User: The target is GlpP, the glycerol-3-phosphate responsive antiterminator from Thermanaerovibrio, possibly just one domain of it.

Target sequence: MDKVRLLKDRLSSRPVICAVRSEEALRRVLSFEEPRCVFVLGSTLQDLFKTVSSLTARGHMPFVHVDLVEGLKADQSGIRYMVDNARPFGVISTHKGVIDAAKAMGLVTVLRVFLLDSDAVRKGKSLVSSLKPDFLEVLPGVAVMGVEKGRLLELGGSLIAGGLVETREQVRAILDKGVLGVSTSRVDLW

Starting minibinder, 65 residues: MTEEEIKKFARKIVEELKGEGMSSKQILKAVPKIAYPEFYPEMGMSKEEVKKIAKKLKKEVKKLL

A model of the two together, with the target as the first chain:
């Protein structure tokens, strides 16, 4: 089955993505019986492989934020090394080279862009057009609530929002903008 | 919002967005986009009130960076 289609199907029924930043959060998601999309945010290289393998063994879909892994270079060689030791479902990065390398290795790709000014949507459209990532994550996710839906969807139909999402009301408001998935570190929202 | 509430929110912003991998410069630029009326529904604030809070919040966020 196409991995991108599988993720979209899962997000249609479970749009909240589990953003894991602690051992406690990892143990919580490992206790889930239903397959979840998991964003692994921050790790050492040594801990990363155990984390990815454990999540994969439980049927989860782990994404590694390559830029945040201590001891892993965010380039083609680093991605190869990671894949050789523990293949994640996909990767998250702000770097074009990481996205290109991950695509070449058959990983699902999430490009991150930041909603920092009035020009952010135009810049994001340009990046999507040139890199053709499988998904685009916009940050901070709560900033999505201040962008008109039509304007936001100029970025494409495969959007994820993450960052400072703290309440169910925020999750609903973001999803109402046409976003496919909402990433949060708040376990009570998982 | 009280001065204490603004300081508490500033600490949350810095902690959470640093955890997402955002730089200090990016976090400062993001503050106006975070200060949105739906974020504080019980207060019923106008656009002008939100702008005032955003300025105070940016000032507090800058102190933490």
């Amino acid at each position: 089955m196409d991995k991108v289609r599988l993720l979209k199907d899962r997000l249609s029924s479970r749009p909240v993505i589990c953003a894991v930043r602690s051992e406690e959060a990892l143990r919580r998601v490992l206790s889930f019986e239903e397959p979840r999309c998991v964003f692994v945010l921050g790790s050492t290289l040594q801990d990363l492989f155990k984390t990815v393998s454990s999540l994969t063994a439980r049927g989860h879909m782990p994404f590694v934020h390559v830029d945040l892994v201590e001891g892993l270079k965010a380039d083609q060689s680093g991605i190869r090394y990671m894949v050789d030791n523990a293949r994640p479902f996909g990767v998250i990065s702000t770097h074009k080279g990481v996205i290109d390398a991950a695509k070449a290795m058959g990983l699902v790709t999430v490009l991150r862009v930041f909603l920092l000014d009035s020009d952010a949507v135009r810049k994001g459209k340009s990046l999507v057009s040139s890199l053709k990532p499988d998904f685009l994550e916009v940050l901070p996710g709560v900033a999505v609530m201040g962008v008109e839906k039509g304007r936001l969807l100029e970025l494409g139909g495969s959007l994820i929002a993450g960052g400072l999402v703290e309440t169910r009301e925020q999750v609903r408001a973001i999803l109402d903008k046409g976003v496919l998935g909402v990433s949060t570190s708040r376990v009570d929202l998982w | 919002m009280t001065e204490e509430e603004i300081k508490k929110f500033a600490r949350k912003i810095v902690e959470e967005l640093k955890g997402e991998g955002m730089s200090s410069k990016q976090i400062l630029k993001a503050v106006p986009k975070i200060a949105y009326p739906e974020f504080y529904p019980e207060m019923g604030m106008s656009k002008e009130e939100v702008k005032k809070i955003a300025k105070k919040l940016k000032k507090e966020v800058k102190k933490l960076l």

What is the site like?

Advisor: It spans strands, loops and helices, mixing nonpolar target residues such as F114, P140 and L164 with charged ones such as R21, R112 and E166. All structures and binding effects here are computed, not measured.

User: Does K12R leave binding intact?

Advisor: Yes, predicted binding is essentially untouched. Either side chain, in the binder's first helix, forms a salt bridge with target E166, so the two positive charges seem interchangeable. The starting sequence remains the working design.

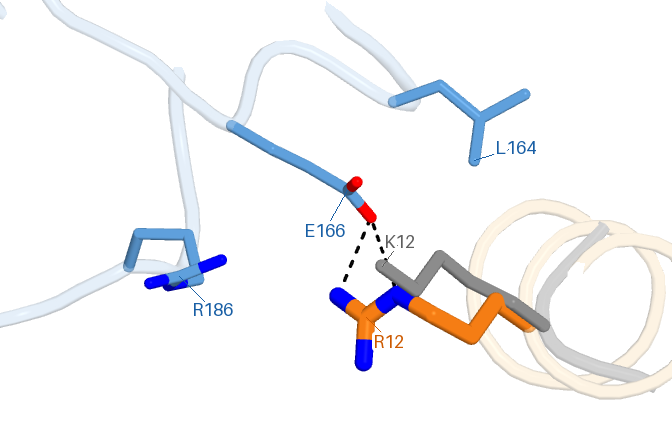
K12R, old side chain gray and new orange, with target L164, E166 and R186 in blue. Each close-up shows one of several predicted models, with close polar atoms joined by dashes; the text counts only contacts that most of the models share.

User: Is the E16Y, E20M variant a stronger or weaker binder?

Advisor: Much weaker in the prediction, with no reliable placement on the target, so it is dropped. These first-helix glutamates form salt bridges with target R21 and R112, respectively. Losing both may be costly, but this round cannot separate the mutations.

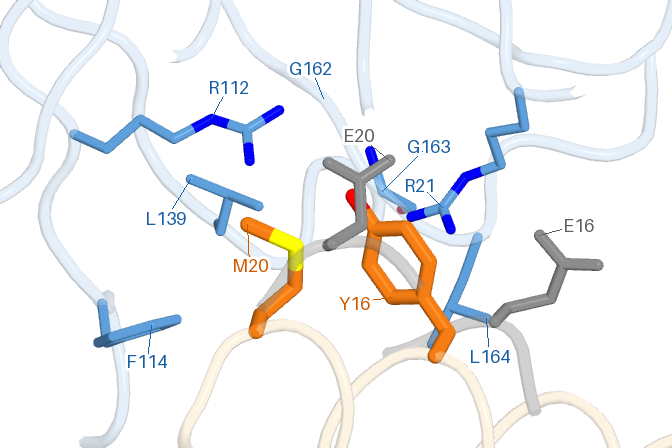
E16Y and E20M with target R21, R112, L139 and L164.

User: How's binding affected by E20Y?

Advisor: Positively, as modelled, and Y20 enters the working design. Tyrosine gives up the salt bridge to target R112 but keeps the backbone hydrogen bond, and removes a negative charge near target E137. It adds packing against target A19, L41, G162 and S183, plus hydrogen bonds to S183 and the backbone of S183 and T184. A ring with a polar tip apparently fills this pocket better.

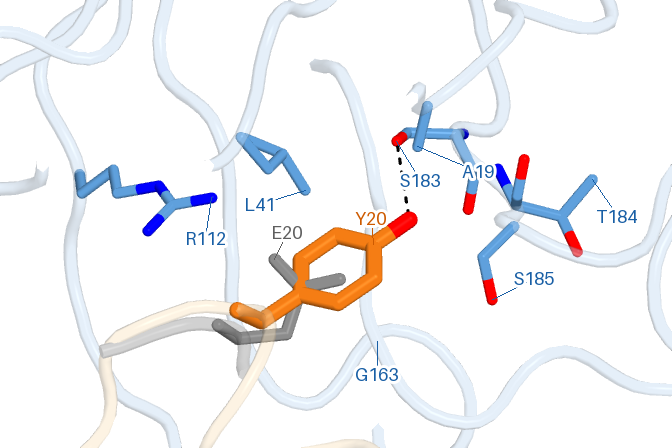
E20Y with target A19, L41, R112, S183 and T184.

User: Evaluate Q26D, P37A and P41K together.

Advisor: They are predicted to outperform the working design, and all carry forward. In the second helix, D26 keeps target L116 but loses F114, A37 settles against target A143 and M145, and K41 reaches target G146. Binder E38 and E42 also gain contacts. Replacing prolines may regularize the helix, though no mutation earns individual credit.

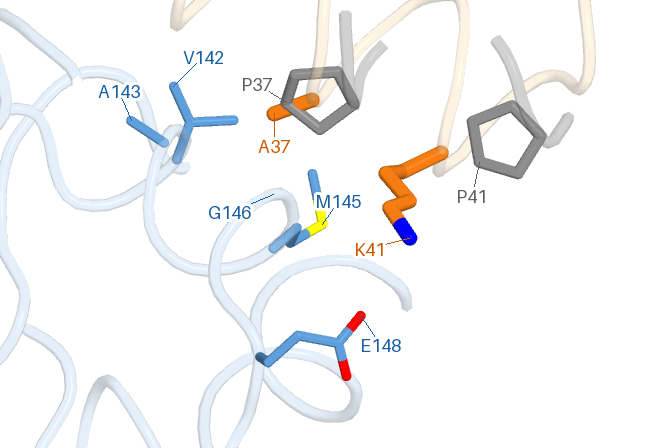
P37A and P41K with target A143, M145 and G146.

User: What does D26E do to affinity?

Advisor: Nothing meaningful; predicted affinity holds steady, and D26 stays. The longer glutamate reaches target F114 as well as L116, suggesting that this extra contact matters little.

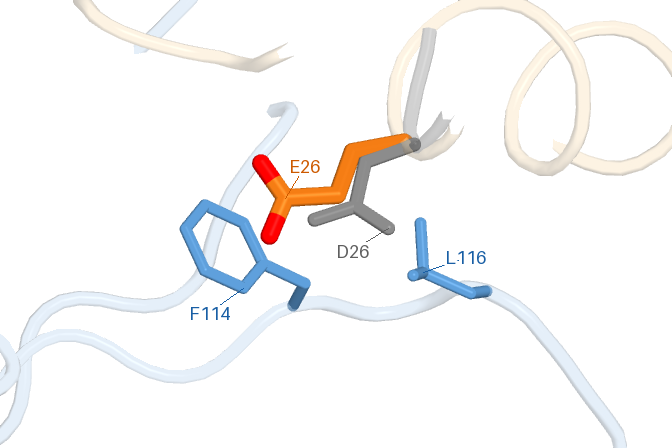
D26E with target F114 and L116.

User: Does binding survive K29R?

Advisor: Yes, it is computed to be about the same, so K29 stays. Both second-helix side chains rest against target L116. Arginine adds a salt bridge to target D117 but approaches the target's positive K123, and these effects may cancel.

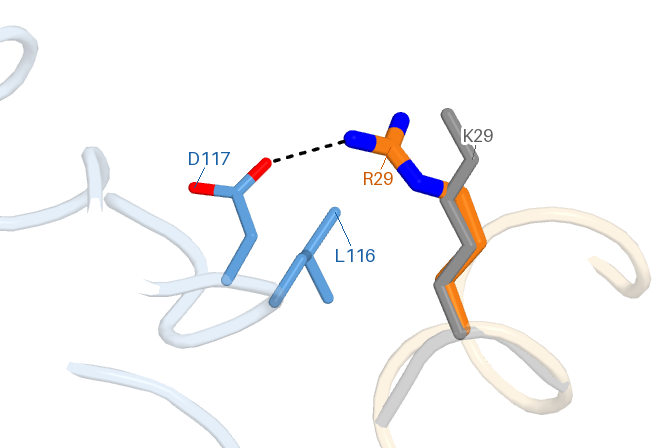
K29R with target L116 and D117.

User: Is the G19S, A30N, E42Q variant stronger or weaker?

Advisor: Far weaker by prediction, and it is discarded. In the first helix, S19 gains a hydrogen bond to target R21, while binder E15 loses its own and binder Y20 loses some contact with target S183 and T184. In the second, N30 still meets target P140, and Q42 target M145 and Q170. Disturbing the tyrosine may contribute, but the responsible mutation is unclear.

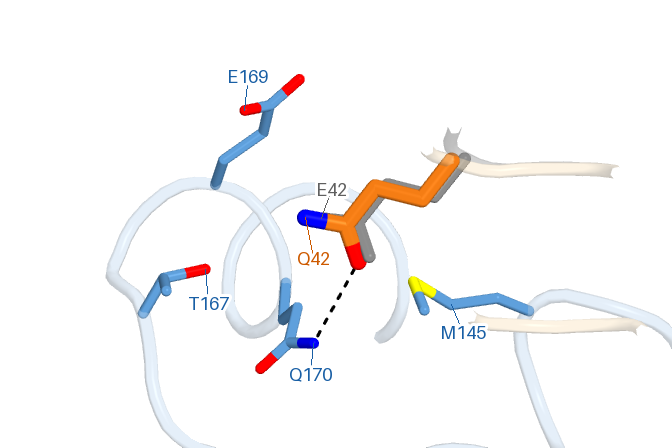
E42Q with target M145 and Q170.

User: How does G19R affect binding?

Advisor: Negatively, in the model, so G19 stays. Glycine only grazes the target, whereas arginine presses a positive charge against target R21. Binder E15 again loses its backbone hydrogen bond there, and binder Y20 its packing against target S183. Repulsion or crowding could be responsible.

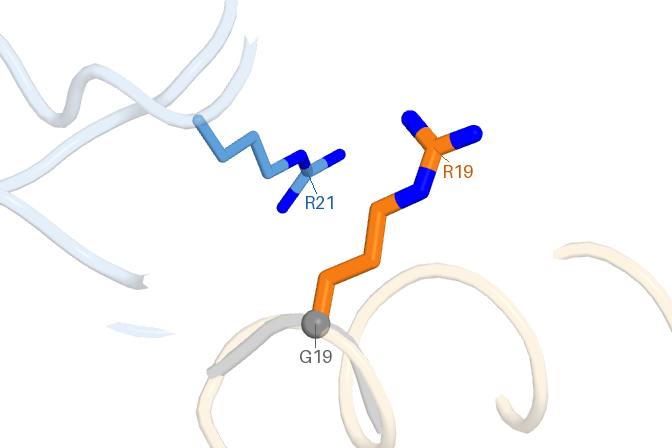
G19R with target R21.

User: Assess E16Y, M22F and E38Y against the working design.

Advisor: They are expected to underperform it badly, with no dependable bound structure, and are dropped. The working design's E16 pairs with target R21, its loop residue M22 nestles against target F114, L139 and P140, and its E38 meets target V142 and Q170. E16Y has now appeared in two large setbacks, though never alone.

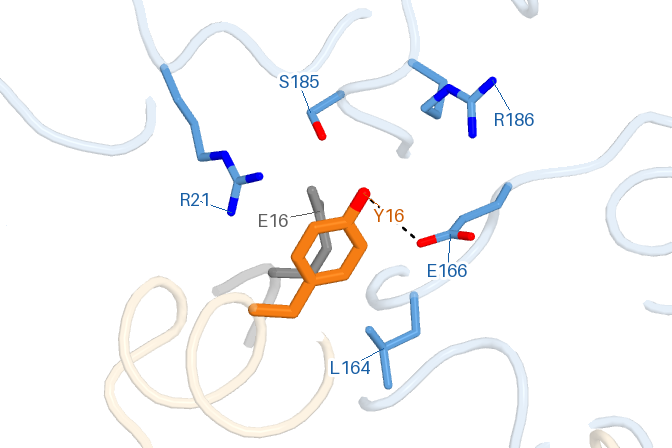
E16Y with target R21, L164, E166 and S185.

User: What do E16D, D26N and K55R do to affinity?

Advisor: Computed affinity hardly moves, and none is kept. D16 preserves the salt bridge to target R21 and hydrogen bond to S185, adding one to the target's L164 backbone. N26 still touches target L116, and position 55, in the third helix, makes no lasting contact either way. A shorter acid seems sufficient at 16.

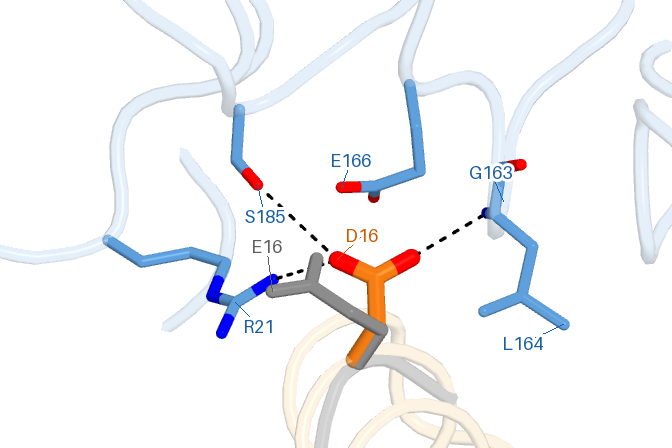
E16D with target R21, L164 and S185.

User: Does K33P leave binding intact?

Advisor: Yes, modelled binding is essentially unchanged, and K33 stays. Proline keeps target L116 but loses D117, while binder M22 loses target P140. Proline often disrupts helices, yet this second-helix position appears to tolerate it.

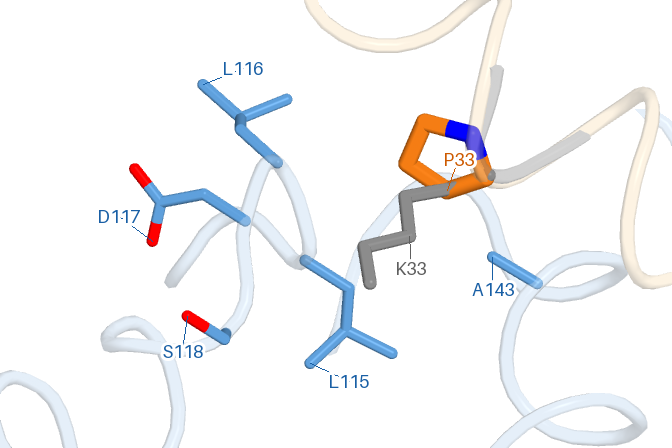
K33P with target L116 and D117.

User: Is the M22Y, K29E variant a stronger or weaker binder?

Advisor: It is predicted to be much weaker and is set aside. Y22 retains methionine's partners and adds a hydrogen bond to the target's L139 backbone, but binder L17 trades target P140 and G163 for L164, and binder Y20 loses packing against target S183. E29 still touches target L116. The ring may displace its neighbors, or the acid may repel target D117; neither is tested alone.

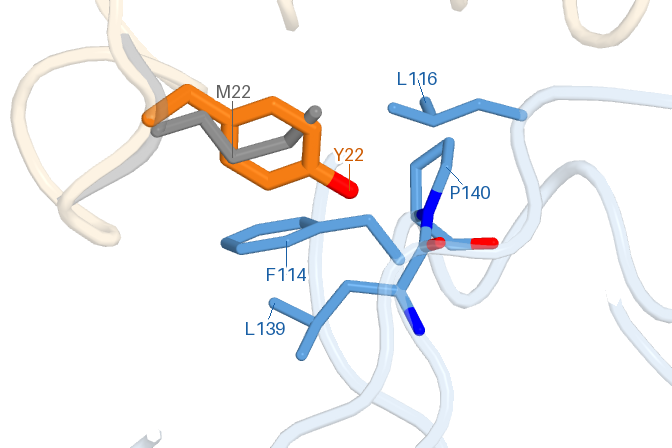
M22Y with target F114, L139 and P140.

User: How's binding affected by K29R with E38V?

Advisor: Positively, according to the prediction, and both join the working design. R29 again pairs with target D117. V38 only brushes target V142 and lacks glutamate's hydrogen bond to target Q170, while binder K41 loses its packing against target G146. Since K29R alone is neutral, E38V seems to matter, by itself or in combination. The contacts don't explain why.

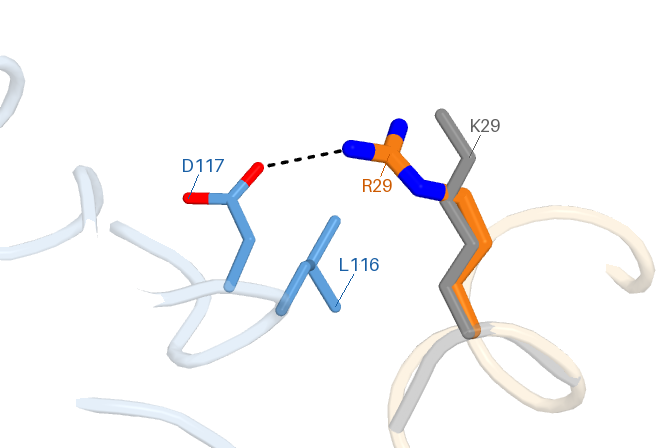
K29R with target L116 and D117.

User: Evaluate E16K with L17G.

Advisor: The pair is expected to fall far below the working design, with no trustworthy pose, and is dropped. Lysine reverses the charge facing target R21. Glycine removes the first-helix side chain lying against target P140 and G163, and may loosen the helix. Either could account for the loss.

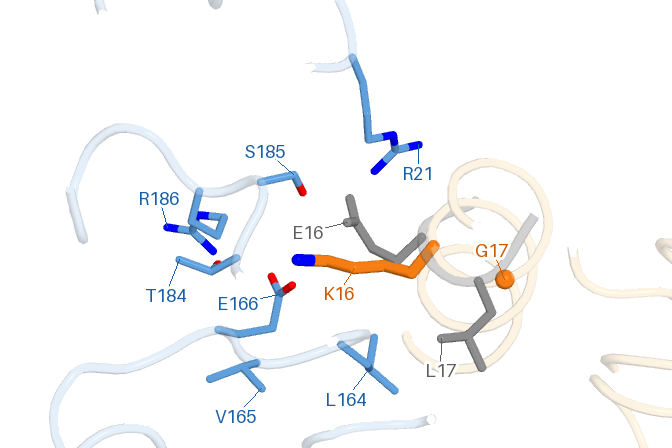
E16K and L17G laid onto the working design's pose, with target R21, L164 and E166.

User: What do L17I and K41A do to affinity?

Advisor: They lower predicted affinity sharply, and neither is kept. I17 retains target P140 and G163 and adds L164, while binder Y20 loses target A19. Binder position 41 only skims target M145 and G146 either way. Isoleucine's branching near the backbone might shift the tyrosine, but these modest changes don't explain so large a drop.

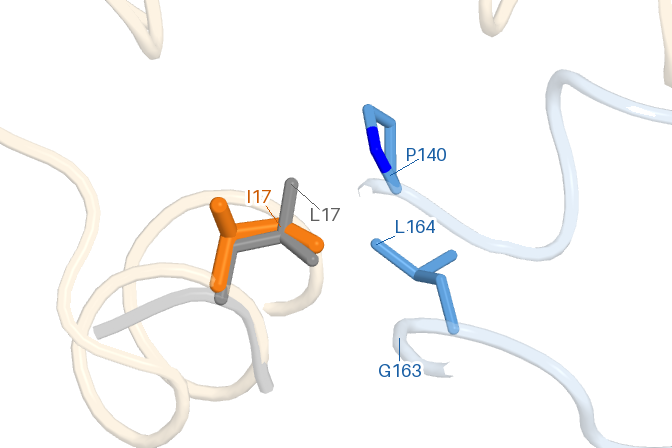
L17I with target P140, G163 and L164.

User: Which design is best overall?

Advisor: The one carrying E20Y, Q26D, K29R, P37A, E38V and P41K. It is predicted to bind far better than the start, with a confidently modelled interface.

Final sequence: MTEEEIKKFARKIVEELKGYGMSSKDILRAVPKIAYAVFYKEMGMSKEEVKKIAKKLKKEVKKLL

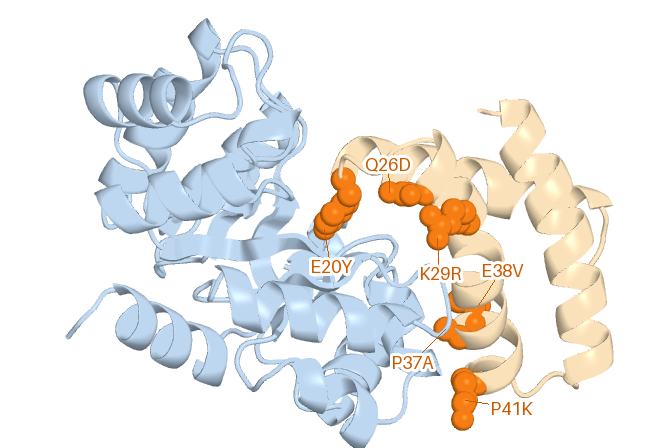
The final complex, target pale blue and binder pale orange, with side chains that differ from the start as orange spheres.

User: What does this target want from a binder?

Advisor: The predictions favor tyrosine at binder position 20, filling the pocket by target A19, L41 and S183. They also favor keeping a positive residue at 12 for target E166, an acid at 16 for target R21, and nonpolar binder L17, M22 and I34 around target P140. Along the second helix, they favor A37 and K41 with D26, and R29 with V38, each supported only as a group. Binder positions 26 and 33 tolerate some variation.

They disfavor replacing binder G19, most clearly with arginine. Combinations that remove the acid at 16, replace L17 or put an aromatic ring at 22 also fare badly, although those mutations are never isolated.